Designing a minibinder against organic hydroperoxide resistance protein

The target was organic hydroperoxide resistance protein, with this sequence: MEPLYTAIAHASGGGRDGHVHTEDDRLDLDIRPPRELGGSGDGTNPEQLFAAGYSACFLSALHGAGKQLVIDTTGAAVSASVSIDKNDEGGYGLAVELDISVPRVSAEEARAVADQAHLLCPYSAATRGNIPVALNLVDEGRTHE

The starting minibinder was: RKLIASLALYADKPGINDAFVFWIFREDGEVRYYFSMAAPGDERNLELLEITKEESEEILREVVEYFKENGLSFDEEAARKFLEKILEQ

Backbone model:
């Protein structure tokens, strides 16, 4: 079985205080701890990269779910909030909240299409049963913050 | 078409990420039932399947039993209400 696509990224330096680039250089980013964790805030971080990837992937799955269910996802938007915190054993864990707007349809239809997107989305497949992921419906394209 | 009801059941246990979603729609005066699952290795994986009313009831009961047998948490009241919705049609 051959993969449909493989992206490669290279990290160097301190990891959370360093540099990352993809092999095709479409991403080329300094990694810095956020100010909330005592860093400079003059770069991005692994949580932002995860949130960006998940929000884009989920939106794509949302449109795919809409085609399957014949639910109009035009103008839909997804915001992903990715949190990192210490667990009780001194390790770290992630949690995700997805804020989902589907402005053309009812709340019930938005929930139905969001649930199907959660099945289709490969990020959701990787996270379900492993870390908390909440699906929140929001009105009128409202974004988190 | 018009959505009458939907139900999503997500496995919530380490190592198990199965998911099951059911829909009831009204289309052109007829009630239609659909089902999707995320369960790697199953031939029905990720397909939106039109099923009969009887299949919807049967599959829902099987999924609920699967959750109970494996100690998986789920919204039992939502599942019961969805079953009632199937039977009302």
């Amino acid at each position: 079985m051959e993969p449909l696509y493989t992206a490669i990224a290279h990290a160097s330096g301190g990891g959370r205080d360093g540099h990352v680039h993809t092999e095709d250089d479409r991403l080329d980013l300094d990694i810095r701890p956020p100010r909330e964790l005592g860093g400079s805030g003059d770069g991005t971080n692994p949580e932002q990269l995860f949130a960006a990837g998940y929000s884009a992937c989920f939106l794509s799955a949302l449109h795919g779910a809409g085609k399957q269910l014949v639910i109009d996802t035009t103008g839909a938007a997804v915001s992903a909030s990715v949190s990192i915190d210490k667990n009780d054993e001194g390790g770290y864990g992630l949690a995700v909240e997805l804020d989902i707007s589907v402005p053309r349809v009812s709340a019930e239809e938005a929930r139905a299409v969001a649930d199907q997107a959660h099945l289709l989305c490969p990020y959701s497949a990787a996270t379900r049963g492993n870390i908390p992921v909440a699906l929140n419906l929001v009105d009128e394209g409202r974004t988190h913050e | 078409r018009k959505l009458i009801a939907s139900l999503a059941l997500y496995a919530d246990k380490p190592g198990i990420n199965d998911a099951f979603v059911f829909w009831i729609f009204r289309e052109d005066g007829e009630v239609r039932y659909y089902f999707s699952m995320a369960a790697p290795g199953d031939e029905r994986n990720l397909e939106l399947l039109e099923i009969t009313k009887e299949e919807s009831e049967e599959i829902l009961r099987e999924v609920v039993e699967y959750f109970k047998e494996n100690g998986l948490s789920f919204d039992e009241e939502a599942a019961r209400k969805f079953l009632e919705k199937i039977l009302e049609q």

Every structure and outcome described here comes from a computer prediction, and none was measured.

1. All told, the R1I and Y10L variant was predicted to bind far more weakly than the starting design, which served as the template (the best design so far). In the template, the binder's loop residue R1 hydrogen bonded to the backbone of target L69 and rested against V70. Y10, on the binder's first strand, hydrogen bonded to target D115 and lay against D115, H118 and R128. Neither new side chain can form a hydrogen bond, and leucine lacks tyrosine's broad ring. Either mutation might explain the drop, but the variant could not be placed reliably on the target, so its contacts offered no help. Both were dropped.

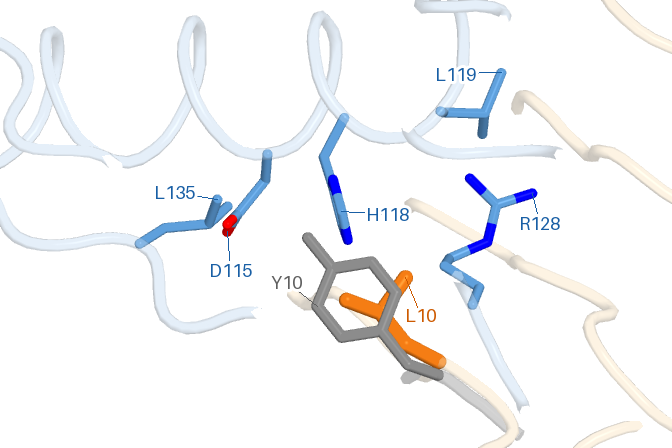
Y10L beside target D115, H118, L119 and R128, with the old side chain in gray, the new one in orange and the target's residues in blue. Dashes in these pictures mark polar contacts in a single prediction; the text goes by what most predictions agree on, which may be fewer bonds.

2. Judged against the template, the variant with N17E, S36L and L48Q had a looser predicted hold on the target. The binder's loop residue N17 had hydrogen bonded to the backbone of target A125 and, through its own backbone, to R128. On the binder's third strand, S36 had hydrogen bonded to target Q116, while L48, in a binder loop, had leaned on target Q68 and L69. The mutations lengthened and charged the first side chain, removed the hydroxyl from the second and made the third polar. With no trustworthy model of the complex, their effects could not be separated, and the template stayed as it was.

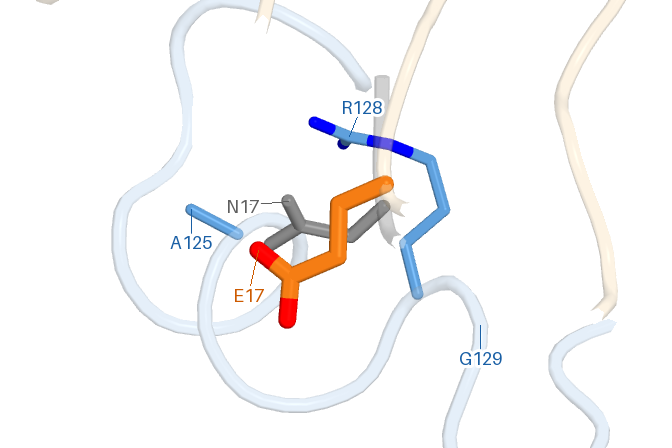
N17E on the binder, shown with target A125, R128 and G129.

3. Next came R1N with L3I, which left predicted binding about the same. N1 gave up the arginine's contacts with target L69 and V70 and found no lasting replacement. On the binder's first strand, I3 sat against target E108 and E109 just as leucine had, and binder W23 picked up contact with target A112. The contacts made by R1 therefore looked dispensable, which pointed to Y10L as the likelier problem in trial 1. Neither mutation was kept.

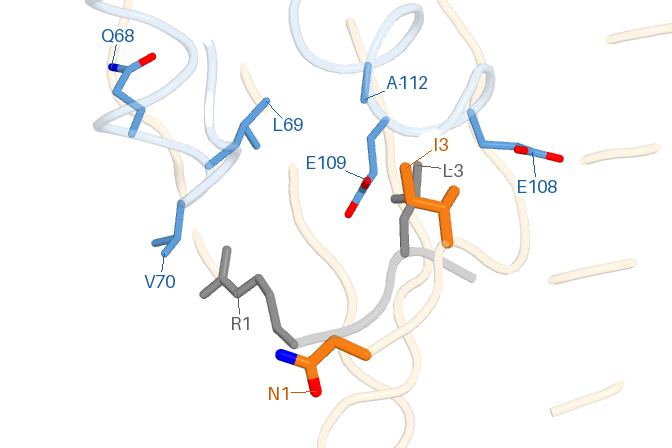
L3I and R1N, with target Q68, L69, V70, E108, E109 and A112.

4. Overall, the N17D variant was expected to bind no differently from the template. Aspartate is nearly the same shape as asparagine, and it stayed against target R128, though the hydrogen bonds to target A125 and R128 disappeared. A negative charge near the arginine may have made up for them, or they may have been worth little to begin with. The template retained N17.

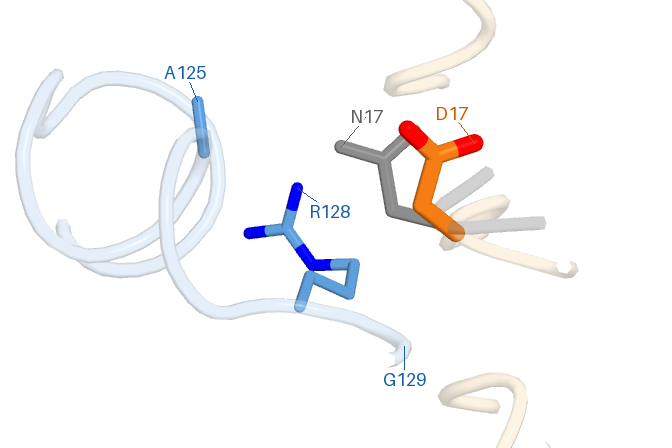
N17D alongside target A125, R128 and G129.

5. Compared with the template, the modelled grip of the L3F and A11Y variant was looser. Binder L3 had rested on E108 and E109 in a target helix, and A11, in a binder loop, had only grazed target G129. Both mutations introduced bulky aromatic rings, and there may have been too little room for one or both. No dependable bound structure emerged to test that idea, and both were discarded.

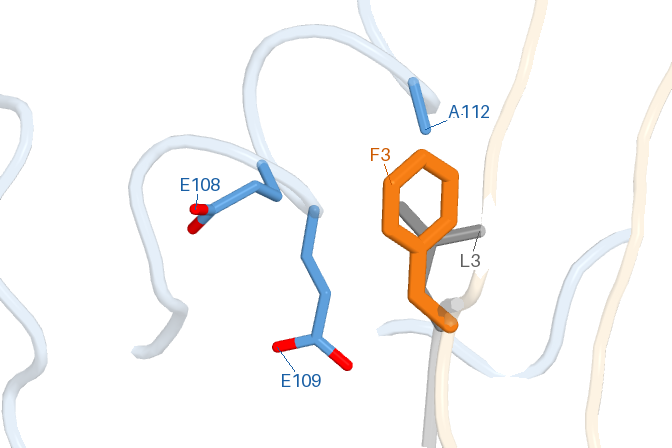
L3F next to target E108, E109 and A112.

6. Consider L46G, which helped predicted binding. The leucine, in a binder loop, had made only glancing contact with target Q68, L119 and L120. With the side chain gone, the backbone at this position hydrogen bonded to target Q68 and Q116. Glycine takes up little space and allows backbone angles that other residues resist, so it plausibly let the loop settle within reach of those glutamines. L46G became part of the template.

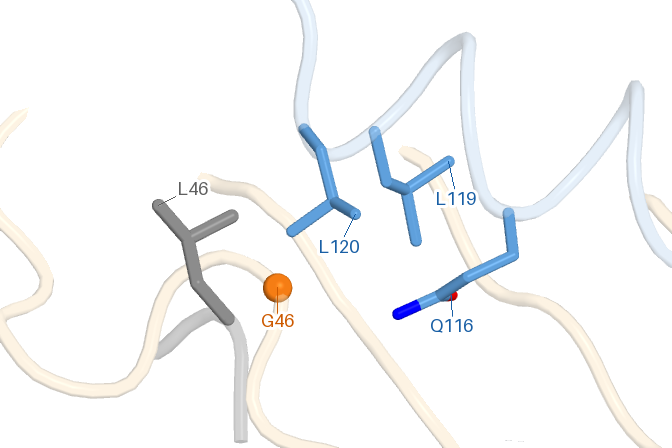
L46G with target Q116, L119 and L120.

7. Taken together, W23F and A38I gave a variant predicted to bind far more strongly. On the binder's second strand, F23 kept the tryptophan's contacts with target L69 and Q116 and added A112. On the third strand, I38 met target L119 with a larger hydrophobic side chain than alanine had offered. Elsewhere in the binder, S36 came against target L119 and Y10 gained a hydrogen bond to the backbone of target D115, while G46 lost its bond to target Q116. A smaller ring in one place and more bulk in another may have seated the strands more snugly on the target's helices, though neither mutation was tested alone. Both were carried forward.

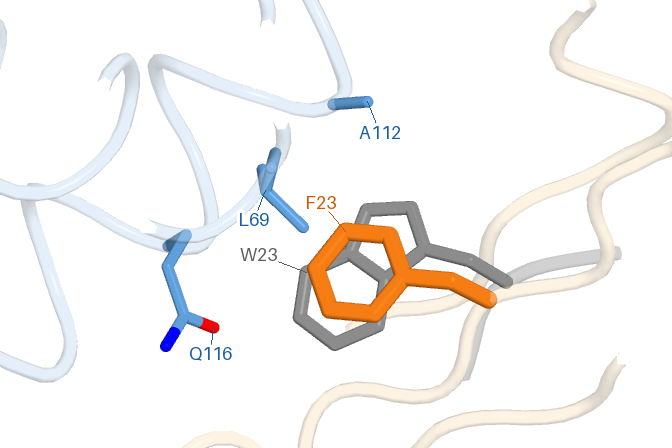
W23F among target L69, A112 and Q116.

8. Against this new template, the predicted hold of the I16N and A19G variant was neither firmer nor looser. Binder A19, on the second strand, had sat against target L119 and R128, whereas glycine only brushed L119. Position 16, in a binder loop, was peripheral both before and after. Meanwhile, binder Y10 traded its hydrogen bond with the side chain of target D115 for one with the backbone of L119, and gained contact with that leucine. This rearrangement may have offset the missing methyl group. The mutations were not adopted.

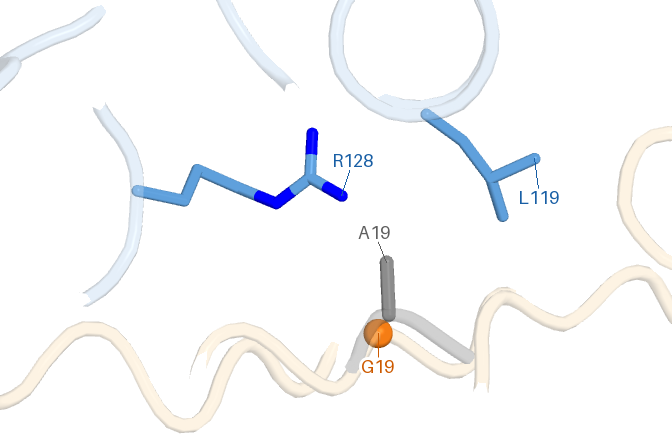
A19G near target L119 and R128.

9. Then came D12Q, V21Y and S36T, which together hurt predicted binding badly. Binder V21, on the second strand, had fitted against target D115 and L119, and binder S36 had touched that same leucine while hydrogen bonding to target Q116. D12, in a binder loop, had merely skimmed target G129. Forcing a tyrosine into a space that suited valine seemed the likeliest cause, but the complex was too uncertain to show a clash, and the other mutations could have contributed. The template was unchanged.

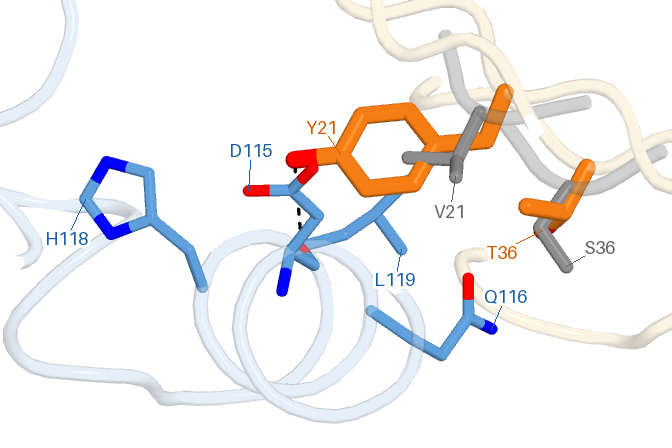
V21Y and S36T, shown with target D115, Q116, H118 and L119.

10. On balance, the N45A variant bound no differently in the prediction. Neither asparagine nor alanine made a consistent contact with the target from this binder loop position. There were small shifts elsewhere: the backbones of binder G15 and G46 gained hydrogen bonds to target G129 and Q116, respectively, and binder S36 lost touch with target L119. Extra hydrogen bonds in a model evidently need not add up to a better interface. N45 stayed.

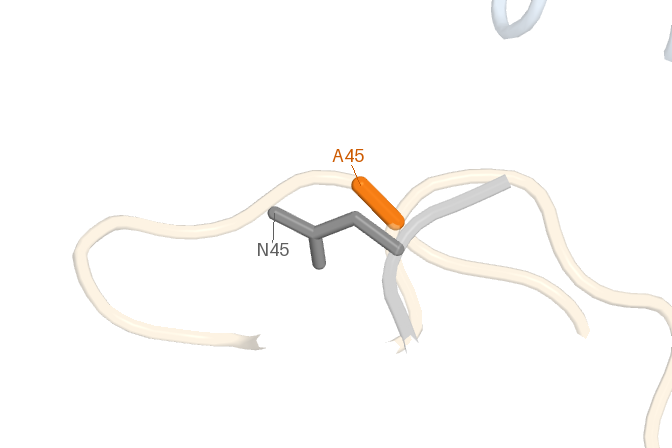
N45A on the binder, with no target residue close enough to be drawn.

11. Relative to the template, the A19S and E47S variant had a looser computed hold. Where binder A19 had nestled against target L119 and R128, serine made only faint contact, and the backbone of binder N17 lost its hydrogen bond to R128. Position 47, in a binder loop, grazed target Q68 with either side chain. A hydroxyl may be a poor neighbor for the hydrophobic L119, which would fit glycine having been tolerated at position 19, but an effect of E47S could not be excluded. Both were left behind.

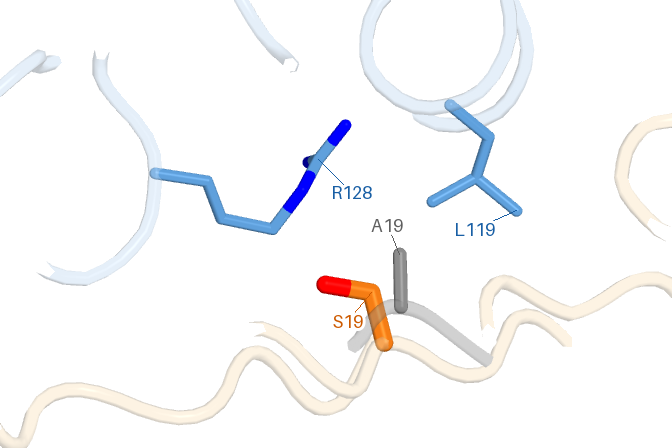
A19S beside target L119 and R128.

12. As for A8S with N17H, the pair hurt predicted binding. On the binder's first strand, S8 kept alanine's contact with target D115 and added a hydrogen bond to it. Binder H17 preserved the backbone hydrogen bond to target R128 and also bonded to that residue's backbone, but it no longer lay against the arginine or reached target A125. The new bonds may not have repaid the lost contact or the cost of stripping water from polar groups. Which mutation mattered more was unclear, and neither was kept.

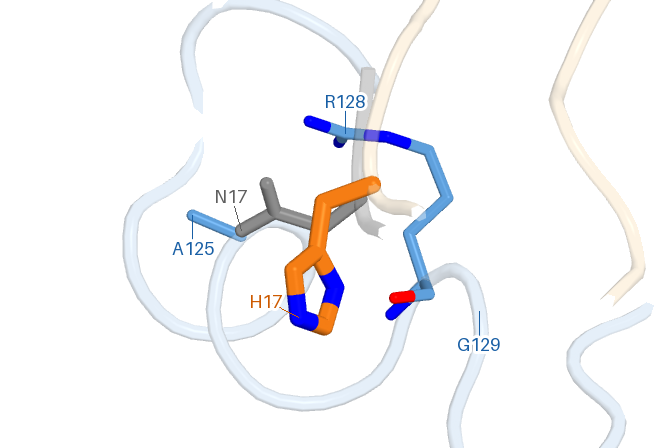
N17H with target A125, R128 and G129.

13. All told, the variant with D12S, K13N and E47S was predicted to bind more weakly. These binder loop residues sat at the rim of the interface, D12 and K13 by target G129 and E47 by target Q68. The serines lost even that light contact, while N13 retained it. Binder G15 gained a backbone hydrogen bond with target G129, but the strands fared worse: Y10 lost its bond to the backbone of target D115, and binder V21 and S36 lost contact with target D115 and L119, respectively. Changes at the rim may thus have disturbed the center. None was carried forward.

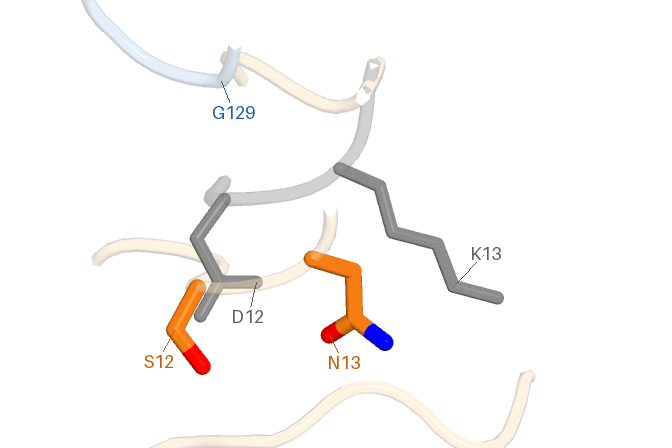
K13N and D12S near target G129.

14. Set against the template, the K13L variant's modelled hold was looser. Leucine only skimmed target G129, as lysine had, so the local contacts did not explain the result. Farther off, binder Y10 lost its contact with target R128 and its bond to the D115 backbone, and binder N17 lost its bond to target A125. There were also gains, between binder R1 and target L69 and between binder G46 and target Q116. Lysine may have helped indirectly, through its charge or by favoring a useful loop shape, and it stayed in the template.

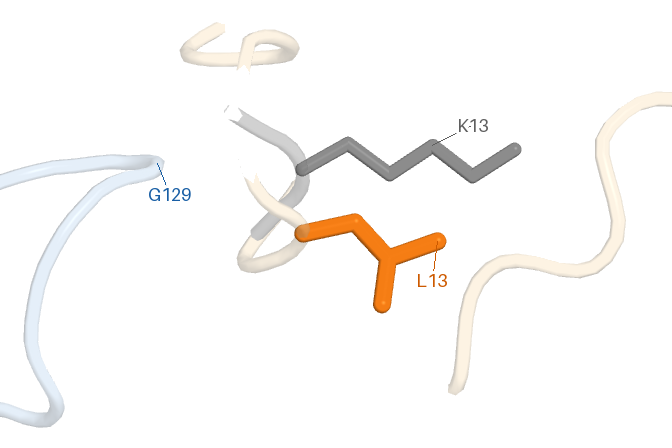
K13L next to target G129.

15. Now for Y10F, S36T and E65R, which together helped predicted binding. Lacking tyrosine's hydroxyl, binder F10 made no hydrogen bonds to target D115, but it stayed against D115, H118 and R128 and added L119. Alongside trial 1, this suggested that the ring mattered more than the hydroxyl. Binder T36 kept the hydrogen bond to target Q116 and the contact with L119, and now also pressed against Q116, plausibly through its extra methyl group. Its presence here strengthened the suspicion that V21Y had caused the trouble in trial 9. Position 65, on the binder's first helix, had no lasting target contact before or after, though a longer-range effect of reversing its charge was possible. No single mutation could be credited, and all three joined the template.

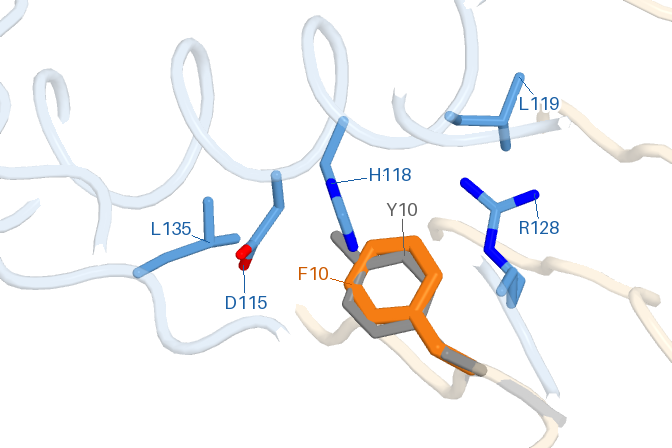
Y10F among target D115, H118, L119 and R128.

16. Overall, the G46N variant was expected to bind more weakly than the updated template. The asparagine kept the binder loop's backbone hydrogen bond to target Q68 and even added contact with target L120, so the contacts alone did not account for the loss. Glycine had now outperformed both leucine and asparagine here, suggesting that the loop benefited from its backbone freedom or its lack of bulk. G46 was retained.

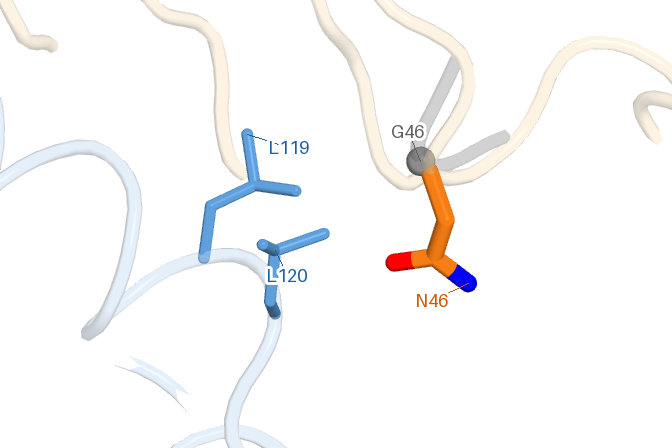
G46N with target L119 and L120.

17. Judged against the template, the P14S and F23S variant had a looser predicted grip. Binder F23 had spanned target L69, A112 and Q116, whereas serine scarcely reached L69. In a binder loop, S14 formed a backbone hydrogen bond with the backbone of target G129, which proline had only brushed. Losing the ring's broad hydrophobic surface probably outweighed that gain, although removing proline could also have made the loop floppier. Both mutations were dropped.

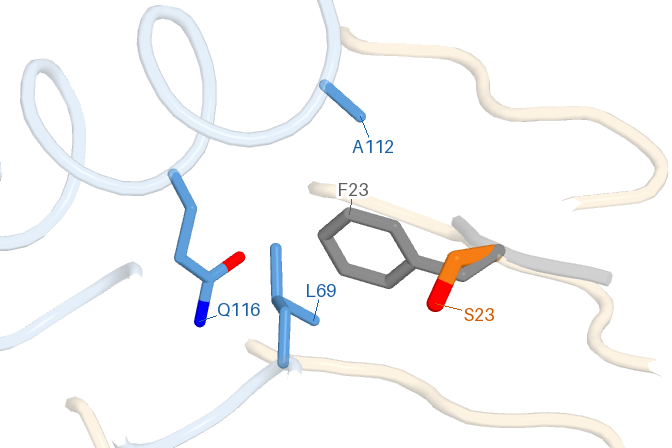
F23S alongside target L69, A112 and Q116.

18. Consider K13E, which hurt predicted binding. This binder loop position kept its slight contact with target G129, and no change in contacts explained the result. Leucine, glutamate and, alongside other mutations, asparagine had all fared worse than lysine. Each removed the positive charge, making that a reasonable suspect, though no charged partner on the target was evident. The template kept K13.

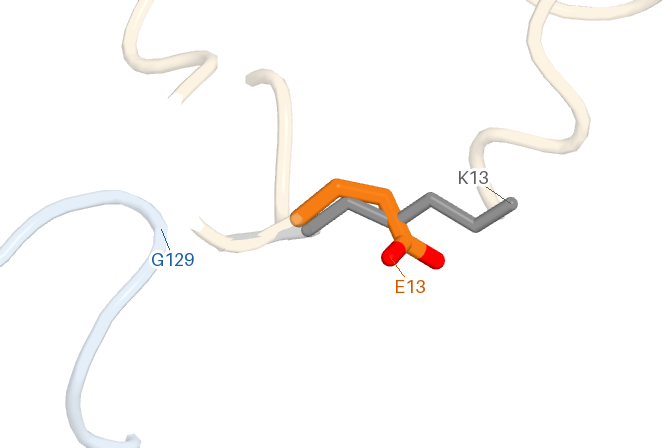
K13E beside target G129.

The best design was the one from trial 15, carrying Y10F, W23F, S36T, A38I, L46G and E65R. It was predicted to bind far more strongly than the starting design, and its interface was modelled with confidence. Its sequence was: RKLIASLALFADKPGINDAFVFFIFREDGEVRYYFTMIAPGDERNGELLEITKEESEEILREVVRYFKENGLSFDEEAARKFLEKILEQ

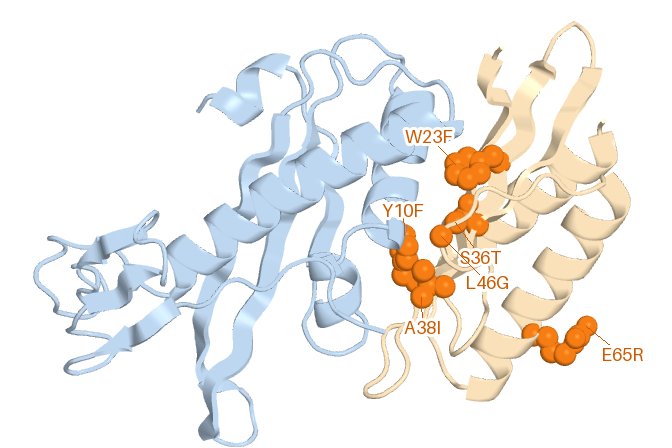
The whole final complex, with the target in pale blue, the binder in pale orange and the side chains that differ from the start as orange spheres.

For this target, the predictions favored a mostly hydrophobic face of strands laid across the target's helices at L69, A112, D115, Q116 and L119. In the best design, phenylalanine at binder position 10 covered target D115, H118, L119 and R128, and another at binder position 23 bridged target L69, A112 and Q116. Binder A19, V21 and I38 gathered around target L119 with aliphatic side chains, while binder T36 offered target Q116 both a hydroxyl and close contact. Binder F25 and L48 covered target L69, and binder L3, S6 and A8 followed the target helix from E108 to D115, though none of these was tested alone.

In the binder's loops, the predictions favored glycine at position 46, with its backbone bonded to target Q68, and lysine at position 13 despite its slight contact. Asparagine and aspartate served about equally at binder position 17, beside target R128. The clearest things to avoid were replacing G46 or K13. Trials with combined mutations also warned, less directly, against removing the rings at binder positions 10 and 23, adding large rings at 3, 11 or 21, and putting serine in place of the alanines at 8 and 19. On the whole, well-fitted side chains were a better guide to predicted binding than added hydrogen bonds.